# Changing a nanobody against an Aneurinibacillus CxxH/CxxC protein

The target was a CxxH/CxxC protein from Aneurinibacillus.

Target sequence: MLDPVKKEYLENGGERFIVCAADQLELALDEFVDEYGEAPDVYVLSEVEKEVVGWKAPKTCRYSAEKPAYILL

Starting nanobody, numbered sequentially: EVQLLESGGGEVQPGGSLRLSCAASGFTISSHFTHWYRQAPGKQREWVSTIRKSGYTYYASSVKGRFTISRDNAKNTLYLQMSSLRAEDTAVYYCAKDKSGLYYNEETEYWGQGTLVTVKP

Predicted starting complex, target first:
């Protein structure tokens, strides 16, 4: 499910991503594009945690202390 | 020196309206993402709304359709128009500059002192 390039990026300690709650997704998409100049892929965070062994997701969203639902990368 | 000064809070009946203001100095408000957050007693800070550099706006689901973020670039001031207020909207409201960093342990660089909104039960 996760793009192999994105998986390798996370495995190598890449930090260019946003995690967010569901109602923050539109803002997170637009901020990602504003900062990086390209559209991100969007994944369900729990599935990325299963697929990328040893990767530790942030416990809180970029915009709040809520548990994140999505990762953009 | 960056400063953010919130005002306009007060006590209001359920269903009522208030307009909050955030006077900014030390930076140009239209050159940044700027935000409203709120914190109710004993609860964690919660995102409310954001206006981006271009003027496009975003809202938390709990306030969408009831709150409107806006700004006046000539006055360098951010606003939050709140309508249809409910008891759960009772909180101290804060404006913030550039809370969009990708490193989740970075401190938000600037917050205002907050303005209290109390919606009577």
């Amino acid at each position: 499910m996760l793009d192999p390039v994105k998986k390798e990026y996370l495995e190598n300690g890449g930090e260019r991503f946003i995690v967010c709650a569901a109602d923050q997704l539109e803002l997170a998409l637009d901020e990602f594009v504003d900062e990086y100049g390209e559209a991100p892929d969007v994944y369900v965070l729990s599935e990325v945690e299963k697929e990328v062994v040893g990767w530790k997701a942030p416990k809180t969203c970029r915009y709040s202390a809520e548990k994140p639902a999505y990762i953009l990368l | 020196e960056v400063q953010l000064l919130e005002s306009g809070g007060g006590e209001v009946q359920p269903g009522g309206s208030l307009r909050l203001s955030c006077a900014a100095s030390g930076f140009t408000i239209s050159s940044h993402f700027t935000h409203w957050y709120r914190q109710a007693p004993g609860k964690q800070r919660e995102w409310v709304s954001t206006i981006r550099k271009s003027g496009y706006t975003y809202y938390a689901s709990s306030v969408k359709g009831r709150f409107t973020i806006s700004r006046d670039n000539a006055k360098n001031t951010l606003y939050l128009q709140m309508s249809s207020l409910r008891a759960e909207d009772t909180a101290v409201y804060y404006c913030a500059k550039d809370k969009s960093g990708l490193y989740y342990n970075e401190e938000t660089e600037y917050w205002g002192q907050g303005t209290l909104v109390t919606v009577k039960p």

All structures and outcomes described here were predicted by computation, and none was measured in an experiment.

## 1. Position 103

Glycine in place of Tyr103, in the binder's CDR3 loop, was predicted to leave binding about the same. Gly103 grazed target Arg62, but the starting design had no reliable pose for comparison. The change was not kept.

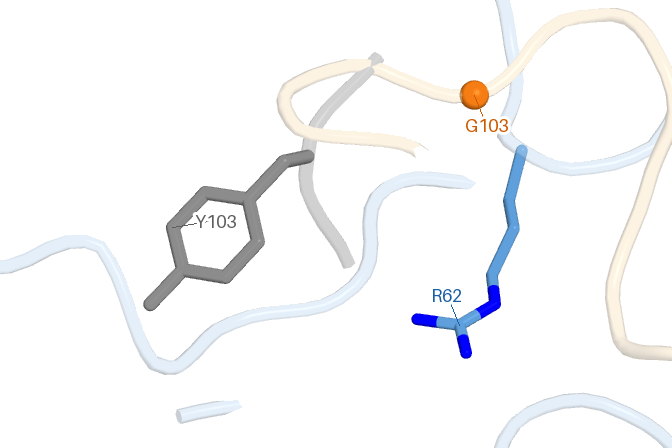
Glycine (orange) in place of Tyr103 (gray) near target Arg62 (blue), with the old binder overlaid on the new pose. These views use one predicted model apiece and draw its polar contacts as dashes; the discussion ignores those that don't recur across predictions.

## 2. Positions 58, 100 and 102

A mutant with valine in place of Tyr58 in CDR2, plus lysine in place of Ser100 and methionine in place of Leu102 in CDR3, was predicted to bind more weakly than the start. Neither design could be placed reliably on the target, so contacts offered no explanation.

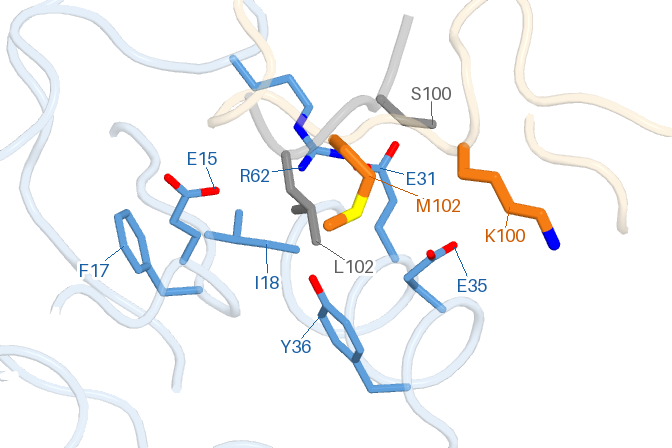
Methionine in place of Leu102 and lysine in place of Ser100, with target residues including Ile18, Glu35 and Arg62.

## 3. Positions 100, 102 and 104

Lysine in place of Ser100, tryptophan in place of Leu102 and phenylalanine in place of Tyr104 were together predicted to diminish binding. CDR3 gained positive charge and bulk, but the pose remained uncertain and no single change could be blamed.

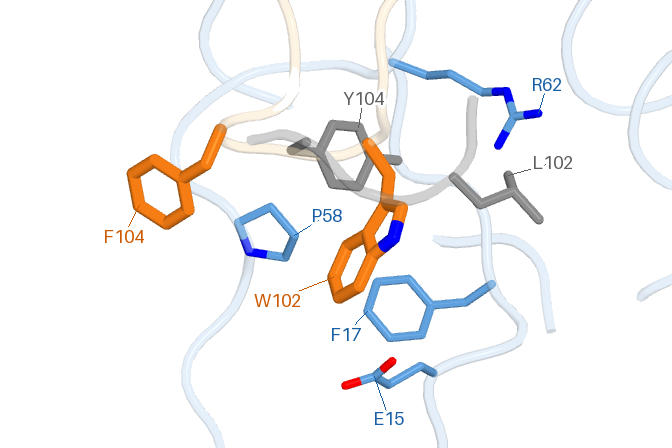
Tryptophan in place of Leu102 and phenylalanine in place of Tyr104, with target Glu15, Phe17, Pro58 and Arg62 and the old binder overlaid on the new pose.

## 4. Positions 33, 52 and 103

Methionine in place of Phe33, tyrosine in place of Arg52 and phenylalanine in place of Tyr103 made a poorer predicted binder than the start. Each CDR loop was altered, and no dependable pose showed which mattered.

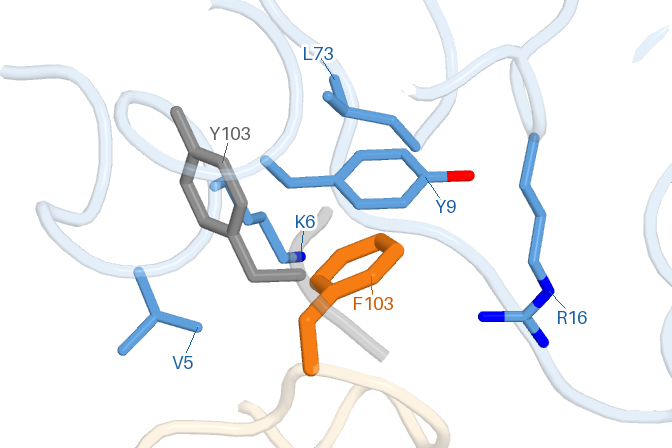
Phenylalanine in place of Tyr103, with target residues including Tyr9 and Arg16 and the old binder overlaid on the new pose.

## 5. Position 58

Leucine in place of Tyr58 was predicted to impair binding. This suggested that the tyrosine's ring or hydroxyl was useful in CDR2, although the poses were too uncertain to show how. The start remained the best design so far.

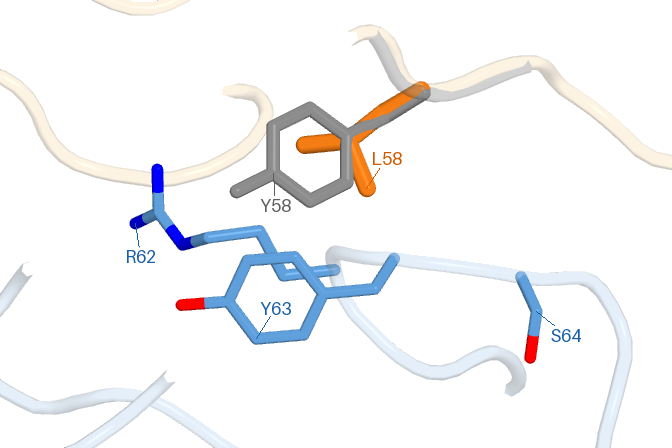
Leucine in place of Tyr58, with target Arg62, Tyr63 and Ser64 and the old binder overlaid on the new pose.

## 6. Position 103

Arginine in place of Tyr103 was predicted to be tolerated, without a gain. The positive side chain lay against target Glu15 and formed a salt bridge with it. A plausible charge pair was thus not enough to better the start, and the change was dropped.

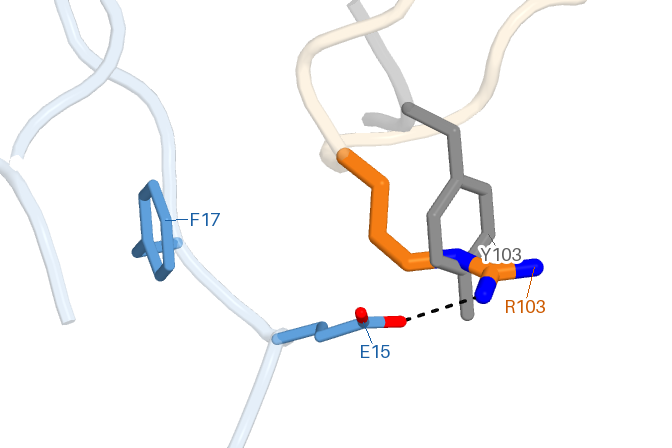
Arginine in place of Tyr103, with target Glu15 and Phe17.

## 7. Positions 103, 105 and 109

With glycine in place of Tyr103, glycine in place of Asn105 and phenylalanine in place of Glu109, the nanobody was predicted to bind more tightly. Unlike the start, it had a defined pose. The Gly103 backbone hydrogen-bonded to target Arg62, Phe109 brushed that same arginine, and Gly105 made no lasting contact.

The glycines may have let CDR3 bend to fit, and removing a glutamate may have eased the approach to an acidic surface. Gly103 alone had made no difference, so the credit belonged to the combination, which became the best design so far.

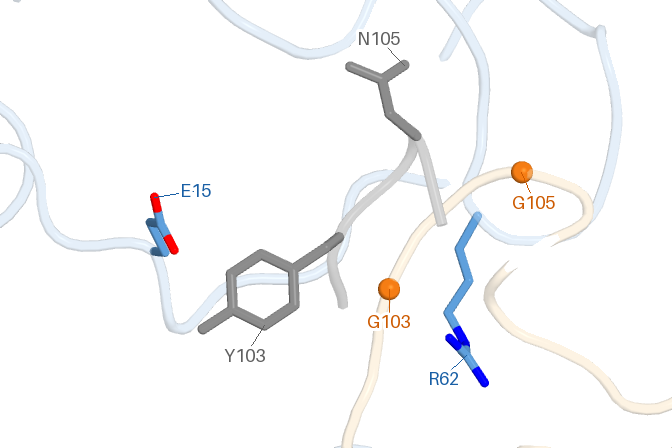
Glycines in place of Tyr103 and Asn105, with target Glu15 and Arg62.

## 8. Positions 35, 101 and 102

Arginine in place of His35 in CDR1, with lysine in place of Gly101 and glutamine in place of Leu102 in CDR3, left predicted binding about level with mutant 7. Where the old residues had made only glancing contact, Arg35 formed a salt bridge with target Glu31 and leaned on Tyr63, and Lys101 rested against target Glu35.

Gln102, however, gave up the leucine's packing against target Ile18, Glu31, Glu35, Tyr36 and Arg62. Binder Arg52 took over from Lys53 in pairing with target Asp34, while binder Phe33 and Tyr56 lost their packing on target Leu27 and Glu26, respectively. Gains and losses apparently cancelled, and the changes were not kept.

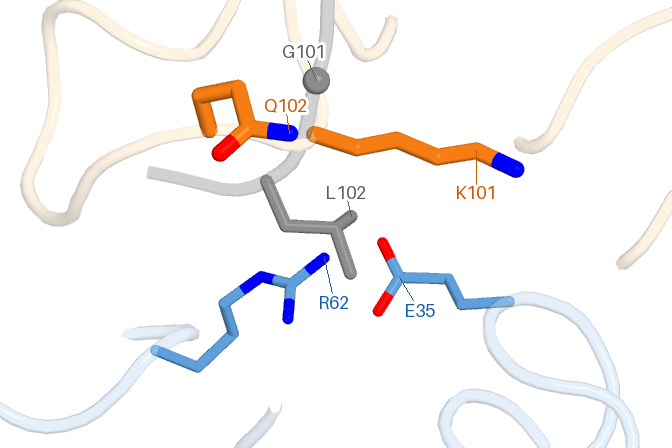
Glutamine in place of Leu102 and lysine in place of Gly101, with target Glu35 and Arg62 and the old binder overlaid on the new pose.

## 9. Position 108

Alanine in place of Thr108, in CDR3, was predicted to boost binding. Both residues only skimmed target Arg62, so the contacts did not explain the gain. Perhaps the smaller, unbranched side chain suited the loop's shape. Ala108 joined the best design so far.

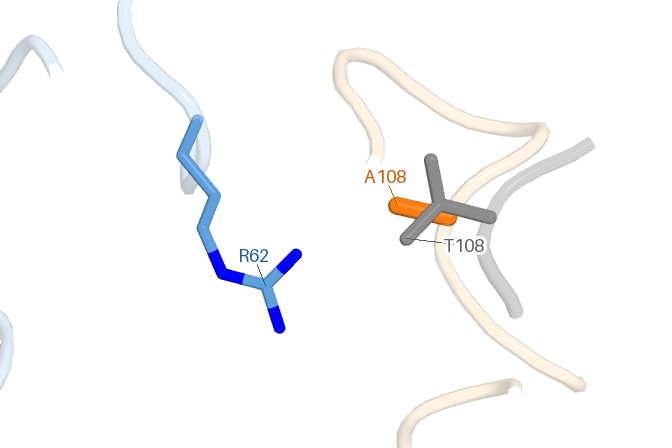
Alanine in place of Thr108, with target Arg62.

## 10. Positions 33, 98 and 107

Serine in place of Phe33, leucine in place of Asp98 and aspartate in place of Glu107 were jointly predicted to be damaging. In CDR1, Ser33 traded the ring's packing against target Leu27, Glu31 and Asp34 for a hydrogen bond to Glu31. In CDR3, Leu98 could not keep the salt bridge to target Arg62, and position 107 made no consistent contact either way.

Binder Arg52 gained contacts with target Leu27, Asp30 and Asp34, but binder Lys53 lost its salt bridge and Leu102 some of its packing. The losses probably outweighed the gains, and mutant 9 stayed ahead.

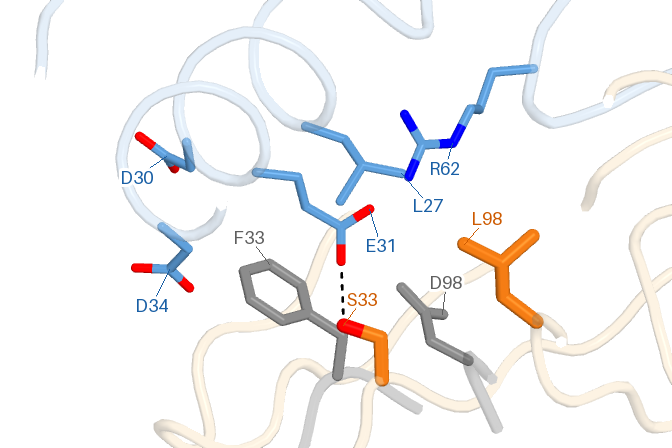
Serine in place of Phe33 and leucine in place of Asp98, with target Leu27, Asp30, Glu31, Asp34 and Arg62.

## 11. Position 102

The mutant carrying aspartate in place of Leu102 was predicted to bind more weakly. The leucine had nestled among target Ile18, Glu35, Tyr36 and Arg62, whereas the aspartate left no trustworthy pose. A carboxylate is costly to bury, and here it probably both sacrificed hydrophobic packing and repelled the target's glutamate.

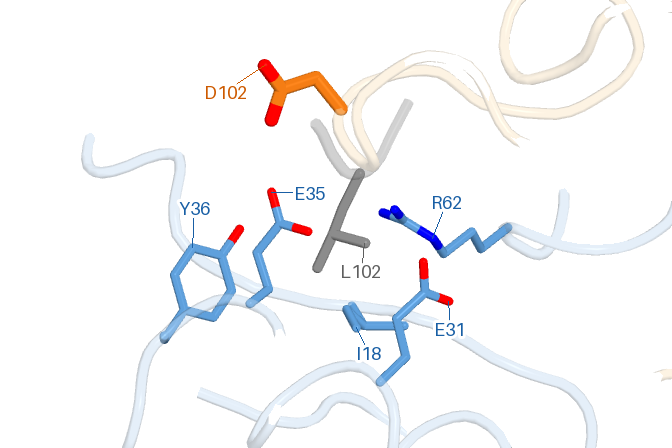
Aspartate in place of Leu102, with target Ile18, Glu31, Glu35, Tyr36 and Arg62.

## 12. Positions 53, 102 and 109

Histidine in place of Lys53, aspartate in place of Leu102 and methionine in place of Phe109 gave a poorer predicted binder than mutant 9. In CDR2, His53 lost the lysine's salt bridge to target Asp34, although binder Arg52 formed one instead. Asp102 exchanged the leucine's packing for a like-charge encounter with target Glu35, and Met109 lost light contacts with target Arg62 and Tyr63.

Target Arg62 also lost its bonds to binder Asp98 and Gly103. Asp102 had been unfavorable alone and likely contributed, but the effects of the other changes could not be separated.

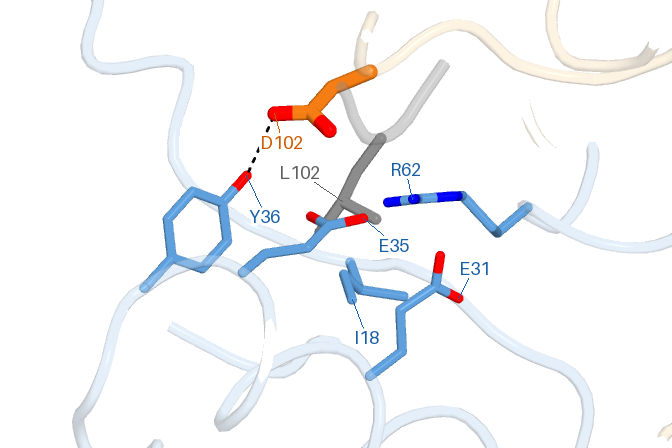
Aspartate in place of Leu102, shown with target Ile18, Glu31, Glu35, Tyr36 and Arg62.

## 13. Position 58

Asparagine in place of Tyr58 was predicted to diminish binding. The tyrosine had lain across Glu26, Leu27 and Asp30 of a target helix and hydrogen-bonded to Asp30, while asparagine reached only Leu27. Taken with the earlier leucine result, this suggested a need for both the ring's reach and its polar tip. Tyr58 was retained.

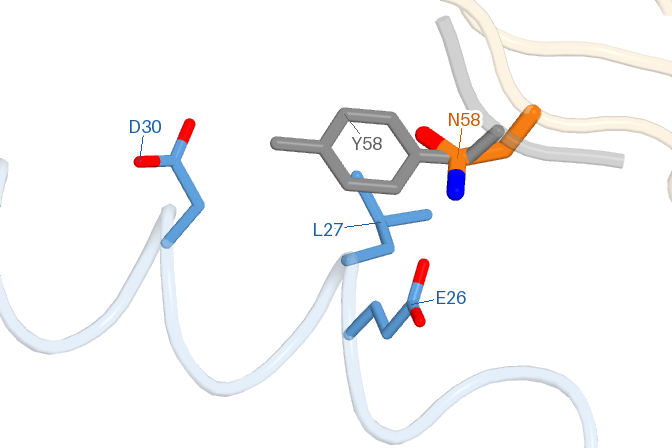
Asparagine in place of Tyr58, with target Glu26, Leu27 and Asp30.

## 14. Positions 50, 98 and 108

Glutamine in place of Thr50, glycine in place of Asp98 and arginine in place of Ala108 were predicted to impair binding severely. Previously, Thr50 in CDR2 had sat against target Leu27, Asp98 had paired with target Arg62, and Ala108 had lain at that arginine's edge.

The mutant had no reliable pose, so any explanation was tentative. Removing an acid and adding a positive charge near target Arg62 may have caused repulsion, and glutamine may have crowded target Leu27. Mutant 9 remained the best design so far.

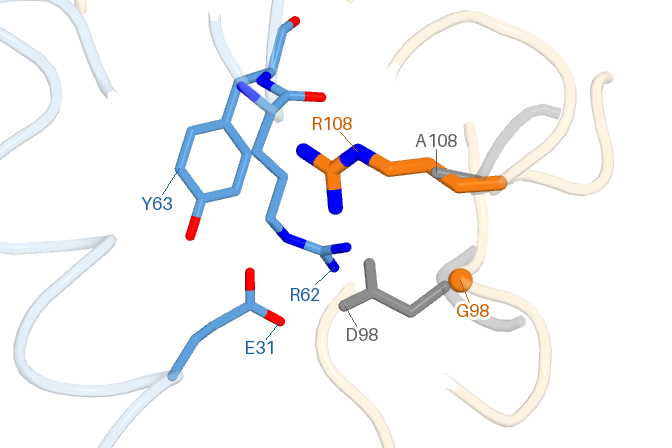
Arginine in place of Ala108 and glycine in place of Asp98, overlaid on the earlier design's pose, with target Glu31, Arg62 and Tyr63.

## 15. Position 52

Serine in place of Arg52, in CDR2, was predicted to improve binding greatly. The arginine had formed a salt bridge with target Asp30, which the serine scarcely reached, but binder Phe33 now packed against that aspartate. The long arginine may have obstructed the ring, and a salt bridge does not always repay the cost of immobilizing and dehydrating its partners. Ser52 was carried forward.

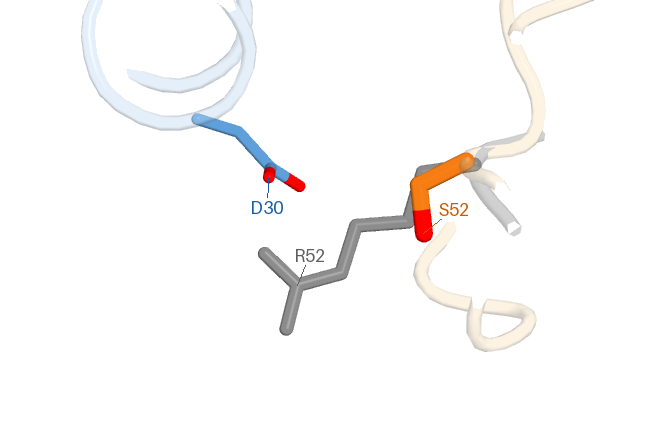
Serine in place of Arg52, with target Asp30.

## 16. Position 33

With asparagine in place of Phe33, the nanobody was predicted to bind more weakly than mutant 15. A hydrogen bond to target Glu31 replaced packing across Leu27, Asp30, Glu31 and Asp34, and binder Lys53 no longer pressed against target Asp34. A small polar side chain seemed a poor substitute for the broad ring, and the change was dropped.

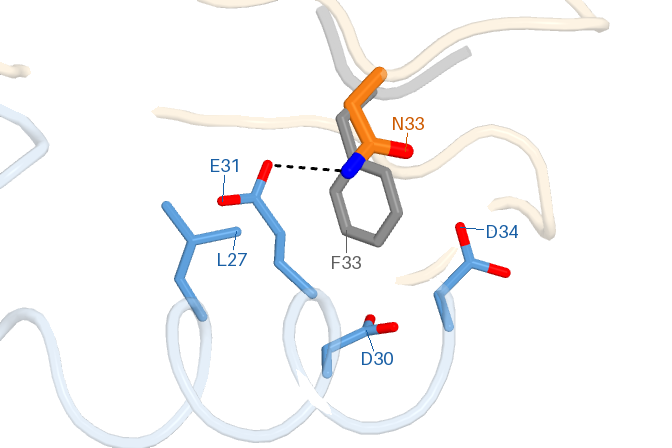
Asparagine in place of Phe33, with target Leu27, Asp30, Glu31 and Asp34.

## What the predictions favored

Mutant 15 was the best overall and a far better predicted binder than the start. It carried the new residues Ser52, Gly103, Gly105, Ala108 and Phe109.

Final sequence: EVQLLESGGGEVQPGGSLRLSCAASGFTISSHFTHWYRQAPGKQREWVSTISKSGYTYYASSVKGRFTISRDNAKNTLYLQMSSLRAEDTAVYYCAKDKSGLGYGEEAFYWGQGTLVTVKP

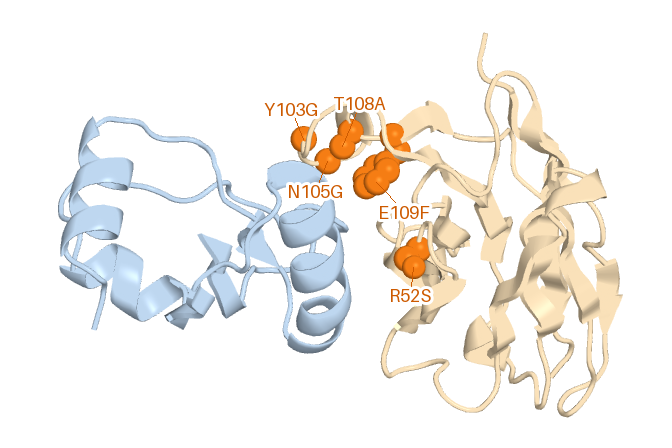
The final complex, with the target pale blue, the binder pale orange and side chains that differ from the start as orange spheres.

Along the target's acidic helix, around Leu27 and Asp30, the predictions favored aromatic rings at binder positions 33 and 58, with a small serine at 52. Binder Thr50 added packing on target Leu27, and binder Lys53 supplied a positive partner for target Asp34.

Around target Arg62, they favored a CDR3 with an acid at 98, a hydrophobic leucine at 102 and a small alanine at 108, plus Gly103, Gly105 and Phe109 as a set. Binder Tyr104 hydrogen-bonded to the backbone of target Phe17 and Val19 and lay against Val19, Pro58, Cys61 and Arg62.

The binder's framework also took part, through residues that were never varied. Tyr37 and Trp47 met target Tyr63, Trp47 and Ser61 met target Asp23, and Gln44 touched target Ala65.

The predictions argued against small polar residues at 33, shorter side chains at 58, arginine at 52 and negative charge at 102. Combinations that removed Asp98 also fared poorly. In general, they favored preserving broad packing over trading it for an isolated polar bond.